Mutations in a minibinder designed against MPN domain-containing protein

The target is MPN domain-containing protein, possibly a single domain of it: MSRQEANAYTIKDMSEEERPRERLAKLGPQSLTTAELLAILLRVGMAGETAVQVGQRLLQTFGGISGIHRASFAELSGQKGVKLAKAAQIKAAIELGRRLVLEAPDERPGVHTPADAAEMVQYEMSALEQEELRVMLLDTRNRVQHIETVYRGSVNSSQVRIAEIFKAAIRRNASNVIVIHNHPSGDPTPSPDDVAITRAILQAGELLDIKLLDHIIVGSGKFVSLKERGLGFS

The starting minibinder has 79 residues: MISSKIIKKIKKYLKKIEKKFKKIMKKFRKAKKQFLRALKKNPDNEELKELYKQFLKVRKGVLFRLLEFIEVMRKVFSQ

The predicted pose of the binder on its target:
Amino acid sequence: MSRQEANAYTIKDMSEEERPRERLAKLGPQSLTTAELLAILLRVGMAGETAVQVGQRLLQTFGGISGIHRASFAELSGQKGVKLAKAAQIKAAIELGRRLVLEAPDERPGVHTPADAAEMVQYEMSALEQEELRVMLLDTRNRVQHIETVYRGSVNSSQVRIAEIFKAAIRRNASNVIVIHNHPSGDPTPSPDDVAITRAILQAGELLDIKLLDHIIVGSGKFVSLKERGLGFS
Amino acid sequence: MISSKIIKKIKKYLKKIEKKFKKIMKKFRKAKKQFLRALKKNPDNEELKELYKQFLKVRKGVLFRLLEFIEVMRKVFSQ
């Protein structure tokens, strides 16, 4: 009786039209806010907070879905109203969304900002123990066709051949490229070699009619765009 | 050892060749735009699709030779 009244009291505060699960079925998932999608994964709220209110608090605490993705399992499961099962459901749903994007990269939104490009590789590349240089191949609409790893280990001007940067782009008829590499130190500050390589790639791209849109350096939880810094681009 | 006057002369002619390649690549870009415009107007024309494929193959061959030229330029200009 008291358990059912407490659950019924919380559930009875929401009409059918206010219930995220039922609105999803009637109007589709695109009609819901992010907090409402989280509420579906949470299923029920807690004393003093509906499931939607818990979802809103998670978004605010962690800085959106990207922040919830970056949060450790322990950080997420330590939140009030989020226990082991709810934290696992949220993390699993985010991982399924990430895999969905990877299965159909042609349907990804275009790359319009340095952050767009960084977000596609930052989770993996920030964890690498060695430097890697990758070339992101883009079509005329700036959609990612392919990401090619070109160098592993030392990435400096004496070891990098411009021809290796552009080979995949020529094979795949790419219109634009973004060069991305990581600093295992976690510090994305560009080196003089990074700037020199960027200038050389930019000049070659102008001749090849394959535009270098940016050079992005990935560190621990942060990145630098050489184009935004005016380094190598002018 | 190669004289500095000879290297300077070689650099001069390589820059002239580079300028000519830039003009050729502009022509390839313009031709590509015309192919894409025609394909958009005639999306089921198989002969046009085949011509475009052959055009891209020729362009790709030129691009691979340009990569080799770029490496020569870099070696000479590092002297």

All structures and changes in binding described here are predictions, and none has been measured.

In round 1, the binder mutations L56D+R59Q+L63F give a variant predicted to bind worse than the starting design. On the binder's second helix, F63 meets target I170 and L208 as the leucine did, D56 only grazes target N173, and Q59 gives up a marginal contact with target L208 and D209. The bulkier ring or the loss of positive charge near that aspartate may be responsible.

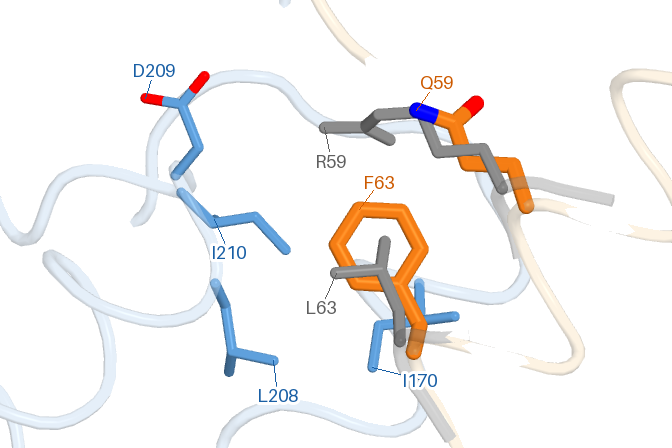
L63F and R59Q are shown near target I170, L208 and D209, with old side chains gray, new ones orange and target residues blue. The close-ups each come from a single predicted structure, whose polar contacts are dashed; the text counts only contacts that most of the models share.

Round 2 tries E71A+R74L, and predicted binding is about the same. The alanine loses the glutamate's hydrogen bonds to the backbone of target I162 and A163. Binder L74 stays against target I162 and adds packing and a backbone hydrogen bond with target Q159. Either the changes offset each other or both matter little.

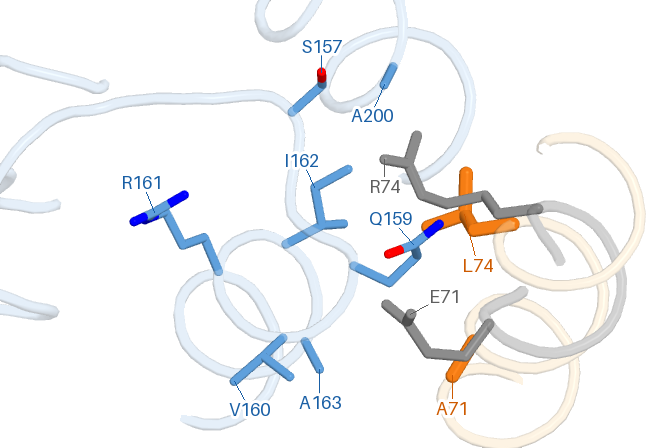
E71A and R74L are shown with target Q159, I162 and A163.

With E18T+E71A in round 3, predicted binding is again essentially unchanged. Position 18, on the binder's first helix, only brushes target L207 with either side chain. Binder A71 again loses its contacts, now with nothing gained in exchange, which suggests that the glutamate's hydrogen bonds contribute little.

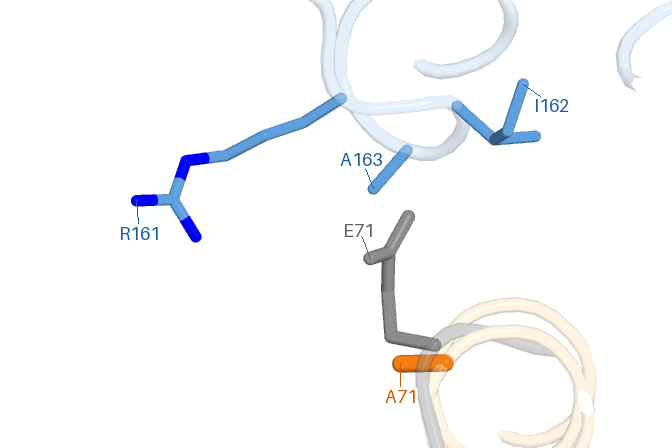
E71A is shown with target R161, I162 and A163.

Round 4 introduces L56F+F64L+L66H, which is predicted to bind worse. Binder F56 gains packing against target N173 and L64 still reaches target I170, but H66 no longer rests on target L207 and L208. Placing a polar ring opposite these two leucines is a likely cause, although it is not tested alone.

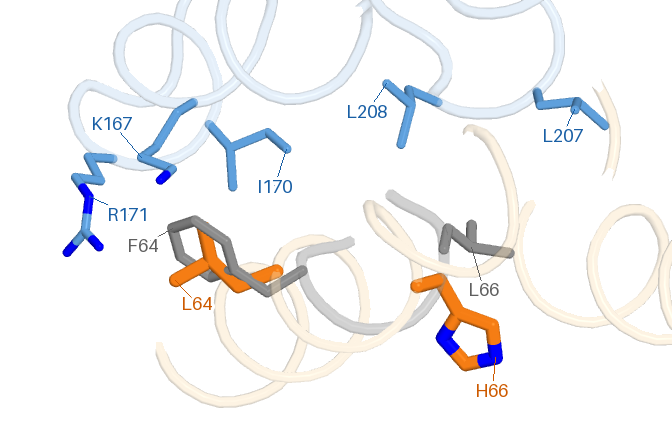
F64L and L66H are shown with target I170, L207 and L208.

The round 5 variant, K40D+K60R+R74M, is predicted to bind better and becomes the current lead. Binder R60 still lies against target I170 and R171, but its hydrogen bond moves from the R171 backbone to target N173. Binder M74 offers a nonpolar partner to target I162, while D40 makes no lasting contact. Binder E71 also trades its backbone hydrogen bonds for a salt bridge with target R161. Arginine's longer reach and methionine's hydrophobicity could both help.

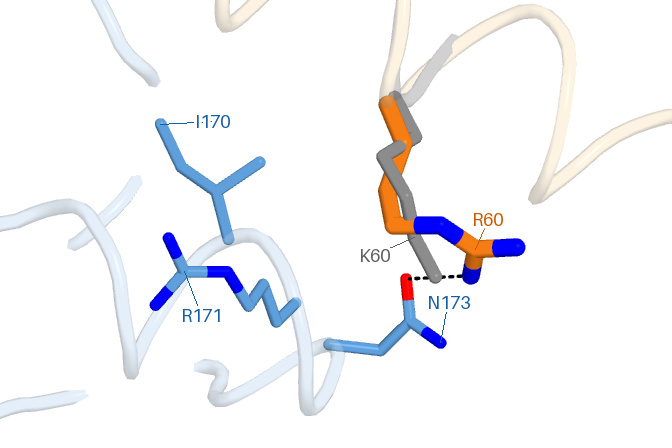
K60R is shown with target I170, R171 and N173.

Round 6 applies L56D+F64Y+L66R to the current lead, and predicted binding is far worse. The variant cannot be placed reliably on the target, so its contacts are unknown. In the lead, binder L66 lies against target L207 and L208, a nonpolar surface that would probably accommodate a charged arginine poorly.

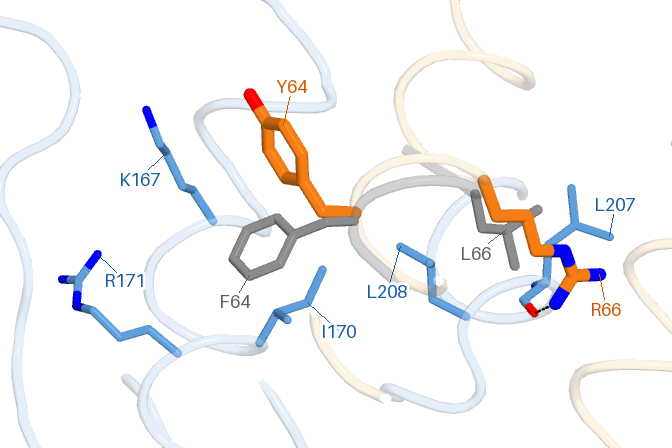
F64Y and L66R are shown with target K167, I170, L207 and L208.

L63E+L67Y, in round 7, is also predicted to bind far worse, and no dependable bound arrangement emerges. In the lead, binder L63 spans target I170 and L208, while L67 sits among target I162, A163, F166 and I170. Burying a carboxylate and a large hydroxyl-bearing ring there plausibly disrupts this hydrophobic patch.

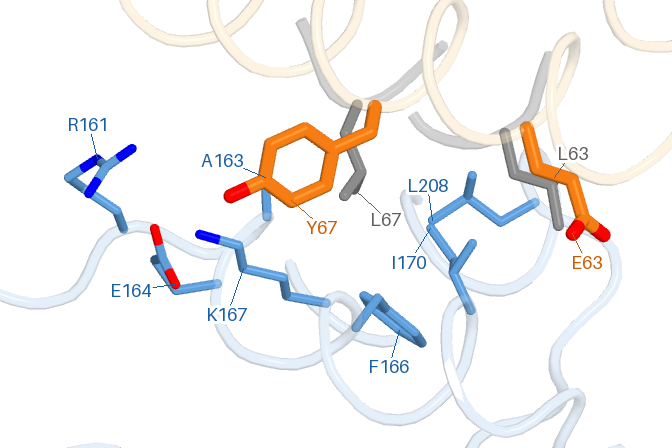
L63E and L67Y are shown with target A163, F166, I170 and L208.

Round 8 tests L56F+R59E+R60H, which is predicted to bind far worse. In the lead, binder R59 forms a salt bridge with target D209, and glutamate removes it and may repel the aspartate. The shorter H60 bonds to the backbone of target I170 instead of target N173, while F56 preserves the packing at its position. Losing the two arginines is the likeliest explanation.

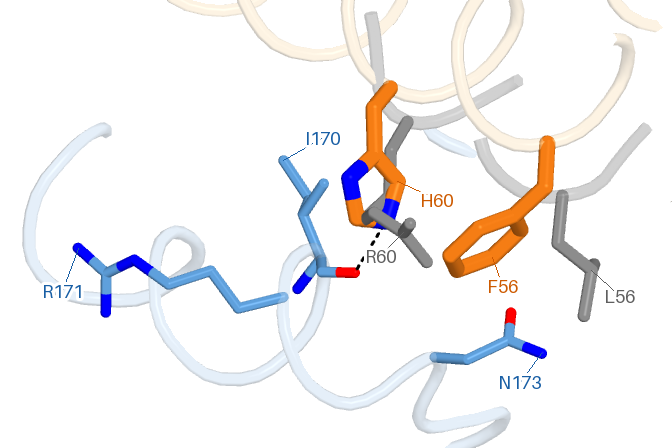
R60H and L56F are shown with target I170, R171 and N173.

In round 9, L56Y+R60K+M74P is predicted to bind worse. Binder Y56 still touches target N173, but K60 shifts its hydrogen bond from that residue back to the backbone of target R171. Binder P74 loses contact with target I162 and, lacking a backbone amide hydrogen, may also distort the end of the second helix.

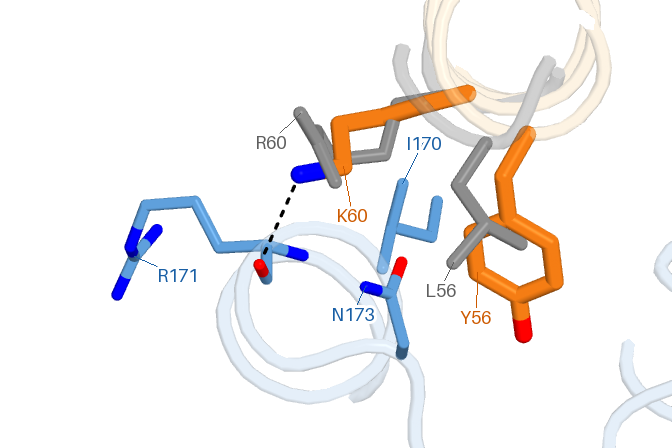
R60K and L56Y are shown with target I170, R171 and N173.

Round 10 brings K22R+V72T, which is predicted to bind better, and both mutations are carried forward. On the binder's first helix, R22 leans on target L207 just as the lysine did, and position 72 has no stable target contact before or after. The contacts do not explain the gain.

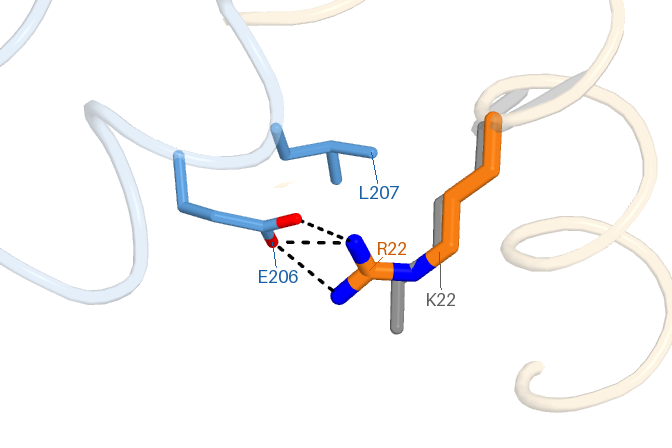
K22R is shown with target E206 and L207.

For R22Q+L63I+L67M in round 11, predicted binding is far worse than for the current lead. The binder sits differently: Q22 leaves target L207, and both I63 and M67 lose target I170, shifting toward the surface formed by target A204, L207 and L208. Both replacements for leucine are nonpolar, so side-chain shape may matter here as well as hydrophobicity.

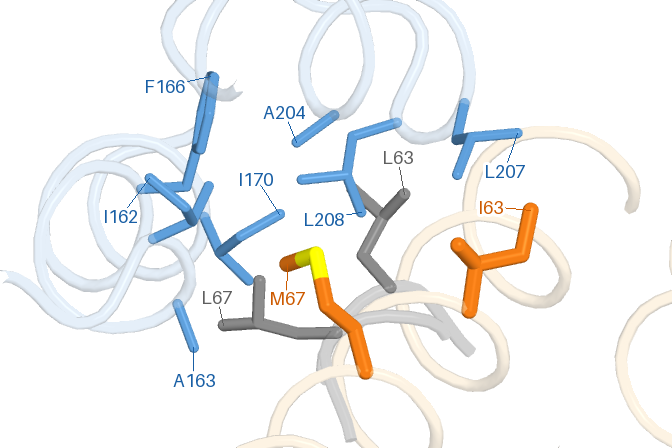
L63I and L67M are shown with target I170, A204, L207 and L208.

Round 12 makes R59E+L67E, and the variant is predicted to bind far worse, with no well-defined placement on the target. One glutamate replaces the salt-bridge partner of target D209. The other would face target F166 and I170, where it would probably have to shed water for little in return.

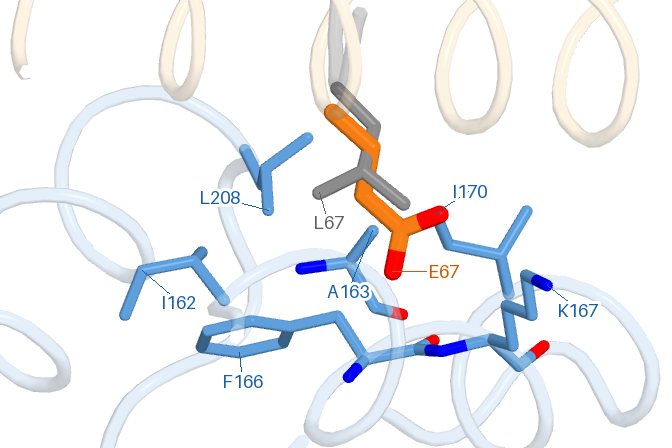
L67E is overlaid on the earlier design's pose, near target I162, A163, F166 and I170.

In round 13, L56M+F64K leaves predicted binding about level and is not retained. Binder M56 keeps the contact with target N173. Binder K64 merely skims target I170, whereas the phenylalanine covered target K167, I170 and R171. That aromatic contact appears dispensable despite its breadth.

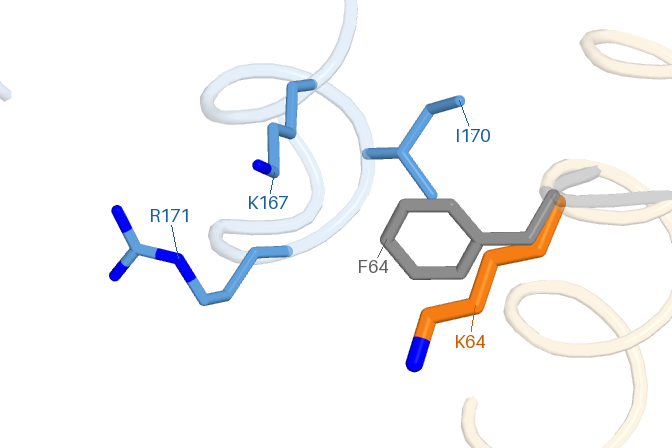
F64K is shown with target K167, I170 and R171.

Round 14 combines R22F+L56I+I70R and is predicted to bind far worse. Binder F22 adds a contact with target E206 and I56 stays on target N173, but R70 keeps only target A204, losing L207 and L208. The binder also loses the hydrogen bond from R60 to target N173 and the packing of M74 on target I162. A long, charged side chain in the nonpolar site of I70 is the probable cause.

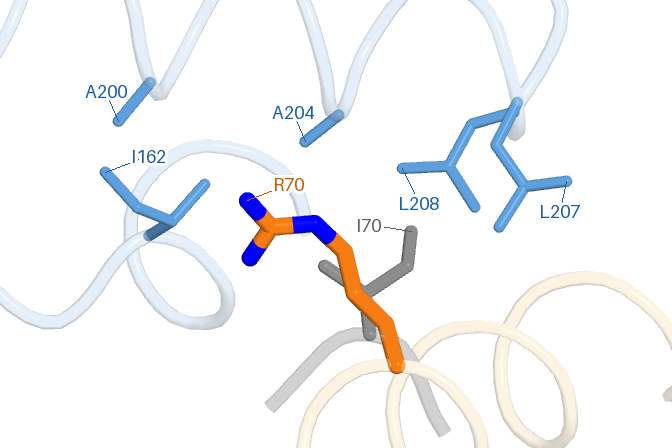
I70R is shown with target I162, A204, L207 and L208.

The round 15 mutations, M25F+I70V+E71W, make predicted binding far worse. Binder F25 settles on target L207, V70 retains the isoleucine's partners, and W71 lies against target R161 and I162. However, the salt bridges from binder E71 to target R161 and from binder R59 to target D209 disappear, as does the bond from binder R60 to target N173. The large rings may displace the binder, or valine may underfill its site.

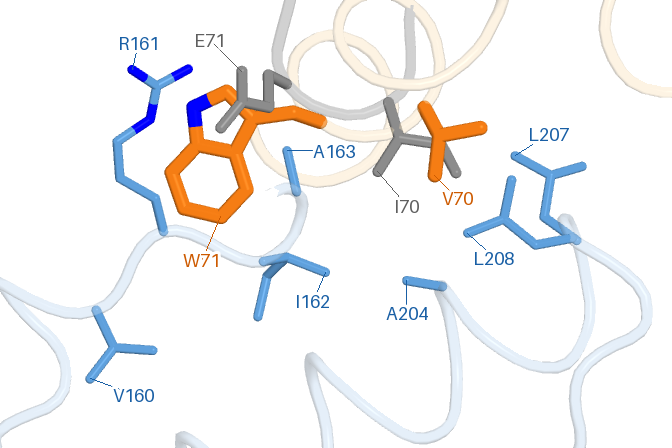
I70V and E71W are shown with target R161, I162, A204 and L208.

Round 16 tests R22K+L67Q, which is predicted to bind far worse than the current lead. Binder K22 rests on target L207 as the arginine did. Binder Q67 stays against target A163 and I170 and adds a hydrogen bond to the A163 backbone, but it loses target I162 and F166, and binder F64 no longer reaches target K167. The new bond probably fails to repay the loss of leucine's nonpolar packing, although the return to lysine at position 22 may also contribute.

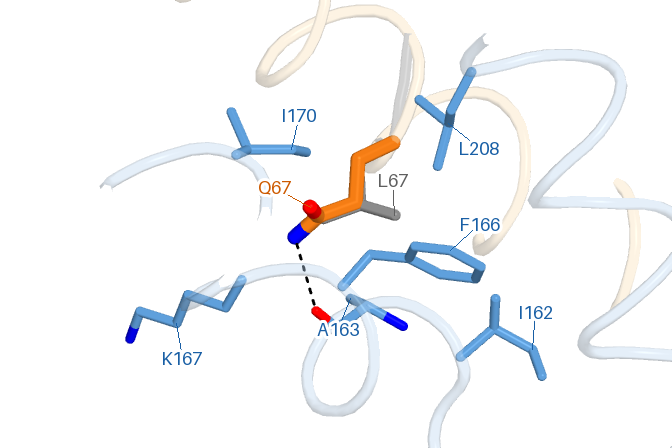
L67Q is shown with target I162, A163, F166 and I170.

Round 17 introduces G61A+L63Q+E71I, which is predicted to bind better and becomes the current lead. Binder Q63 still lies against target I170 and now hydrogen bonds to the backbone of target L208, so a neutral polar group seems acceptable here when it finds a partner. Binder I71 gives up the glutamate's polar bonds and packs against target Q159 and A163, while binder L67 gains target K167 and L208. Binder A61 has no persistent contact but may stabilize the helix relative to glycine. The individual contributions cannot be separated.

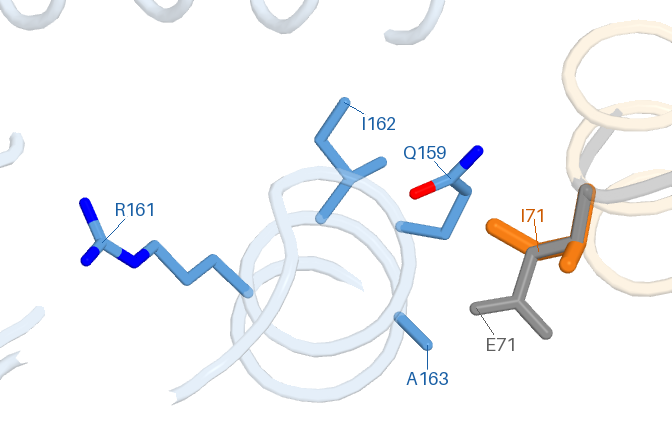
E71I is shown with target Q159, R161, I162 and A163.

The best design overall carries K22R+K40D+K60R+G61A+L63Q+E71I+V72T+R74M and is predicted to bind far better than the start, with a confidently modelled interface. Its sequence is: MISSKIIKKIKKYLKKIEKKFRKIMKKFRKAKKQFLRALDKNPDNEELKELYKQFLKVRRAVQFRLLEFIITMMKVFSQ

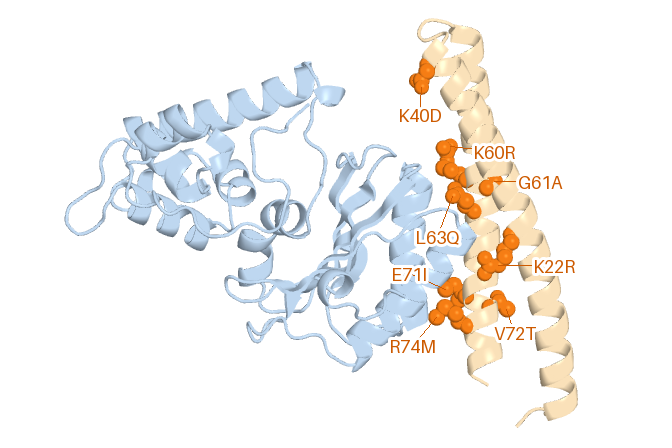
The whole final complex is shown with the target pale blue, the binder pale orange and side chains that differ from the start as orange spheres.

The predictions favor a binder helix that lays aliphatic side chains across the target's nonpolar surface at A163, F166, I170, A204, L207 and L208. Binder L66, L67 and I70 appear to carry this interface: every variant that changes one is predicted to bind worse, although each includes other mutations. Binder position 63 accepts leucine or a hydrogen-bonding glutamine. Around this core, the predictions favor arginine at binder positions 59 and 60, reaching target D209 and N173, and accommodate nonpolar residues at 71 and 74, such as isoleucine and methionine. Binder positions 56 and 64 seem more permissive. The changes to avoid are charged or polar groups at binder positions 66, 67 and 70, acidic residues at 59 or 63, and probably tryptophan at 71 or proline at 74.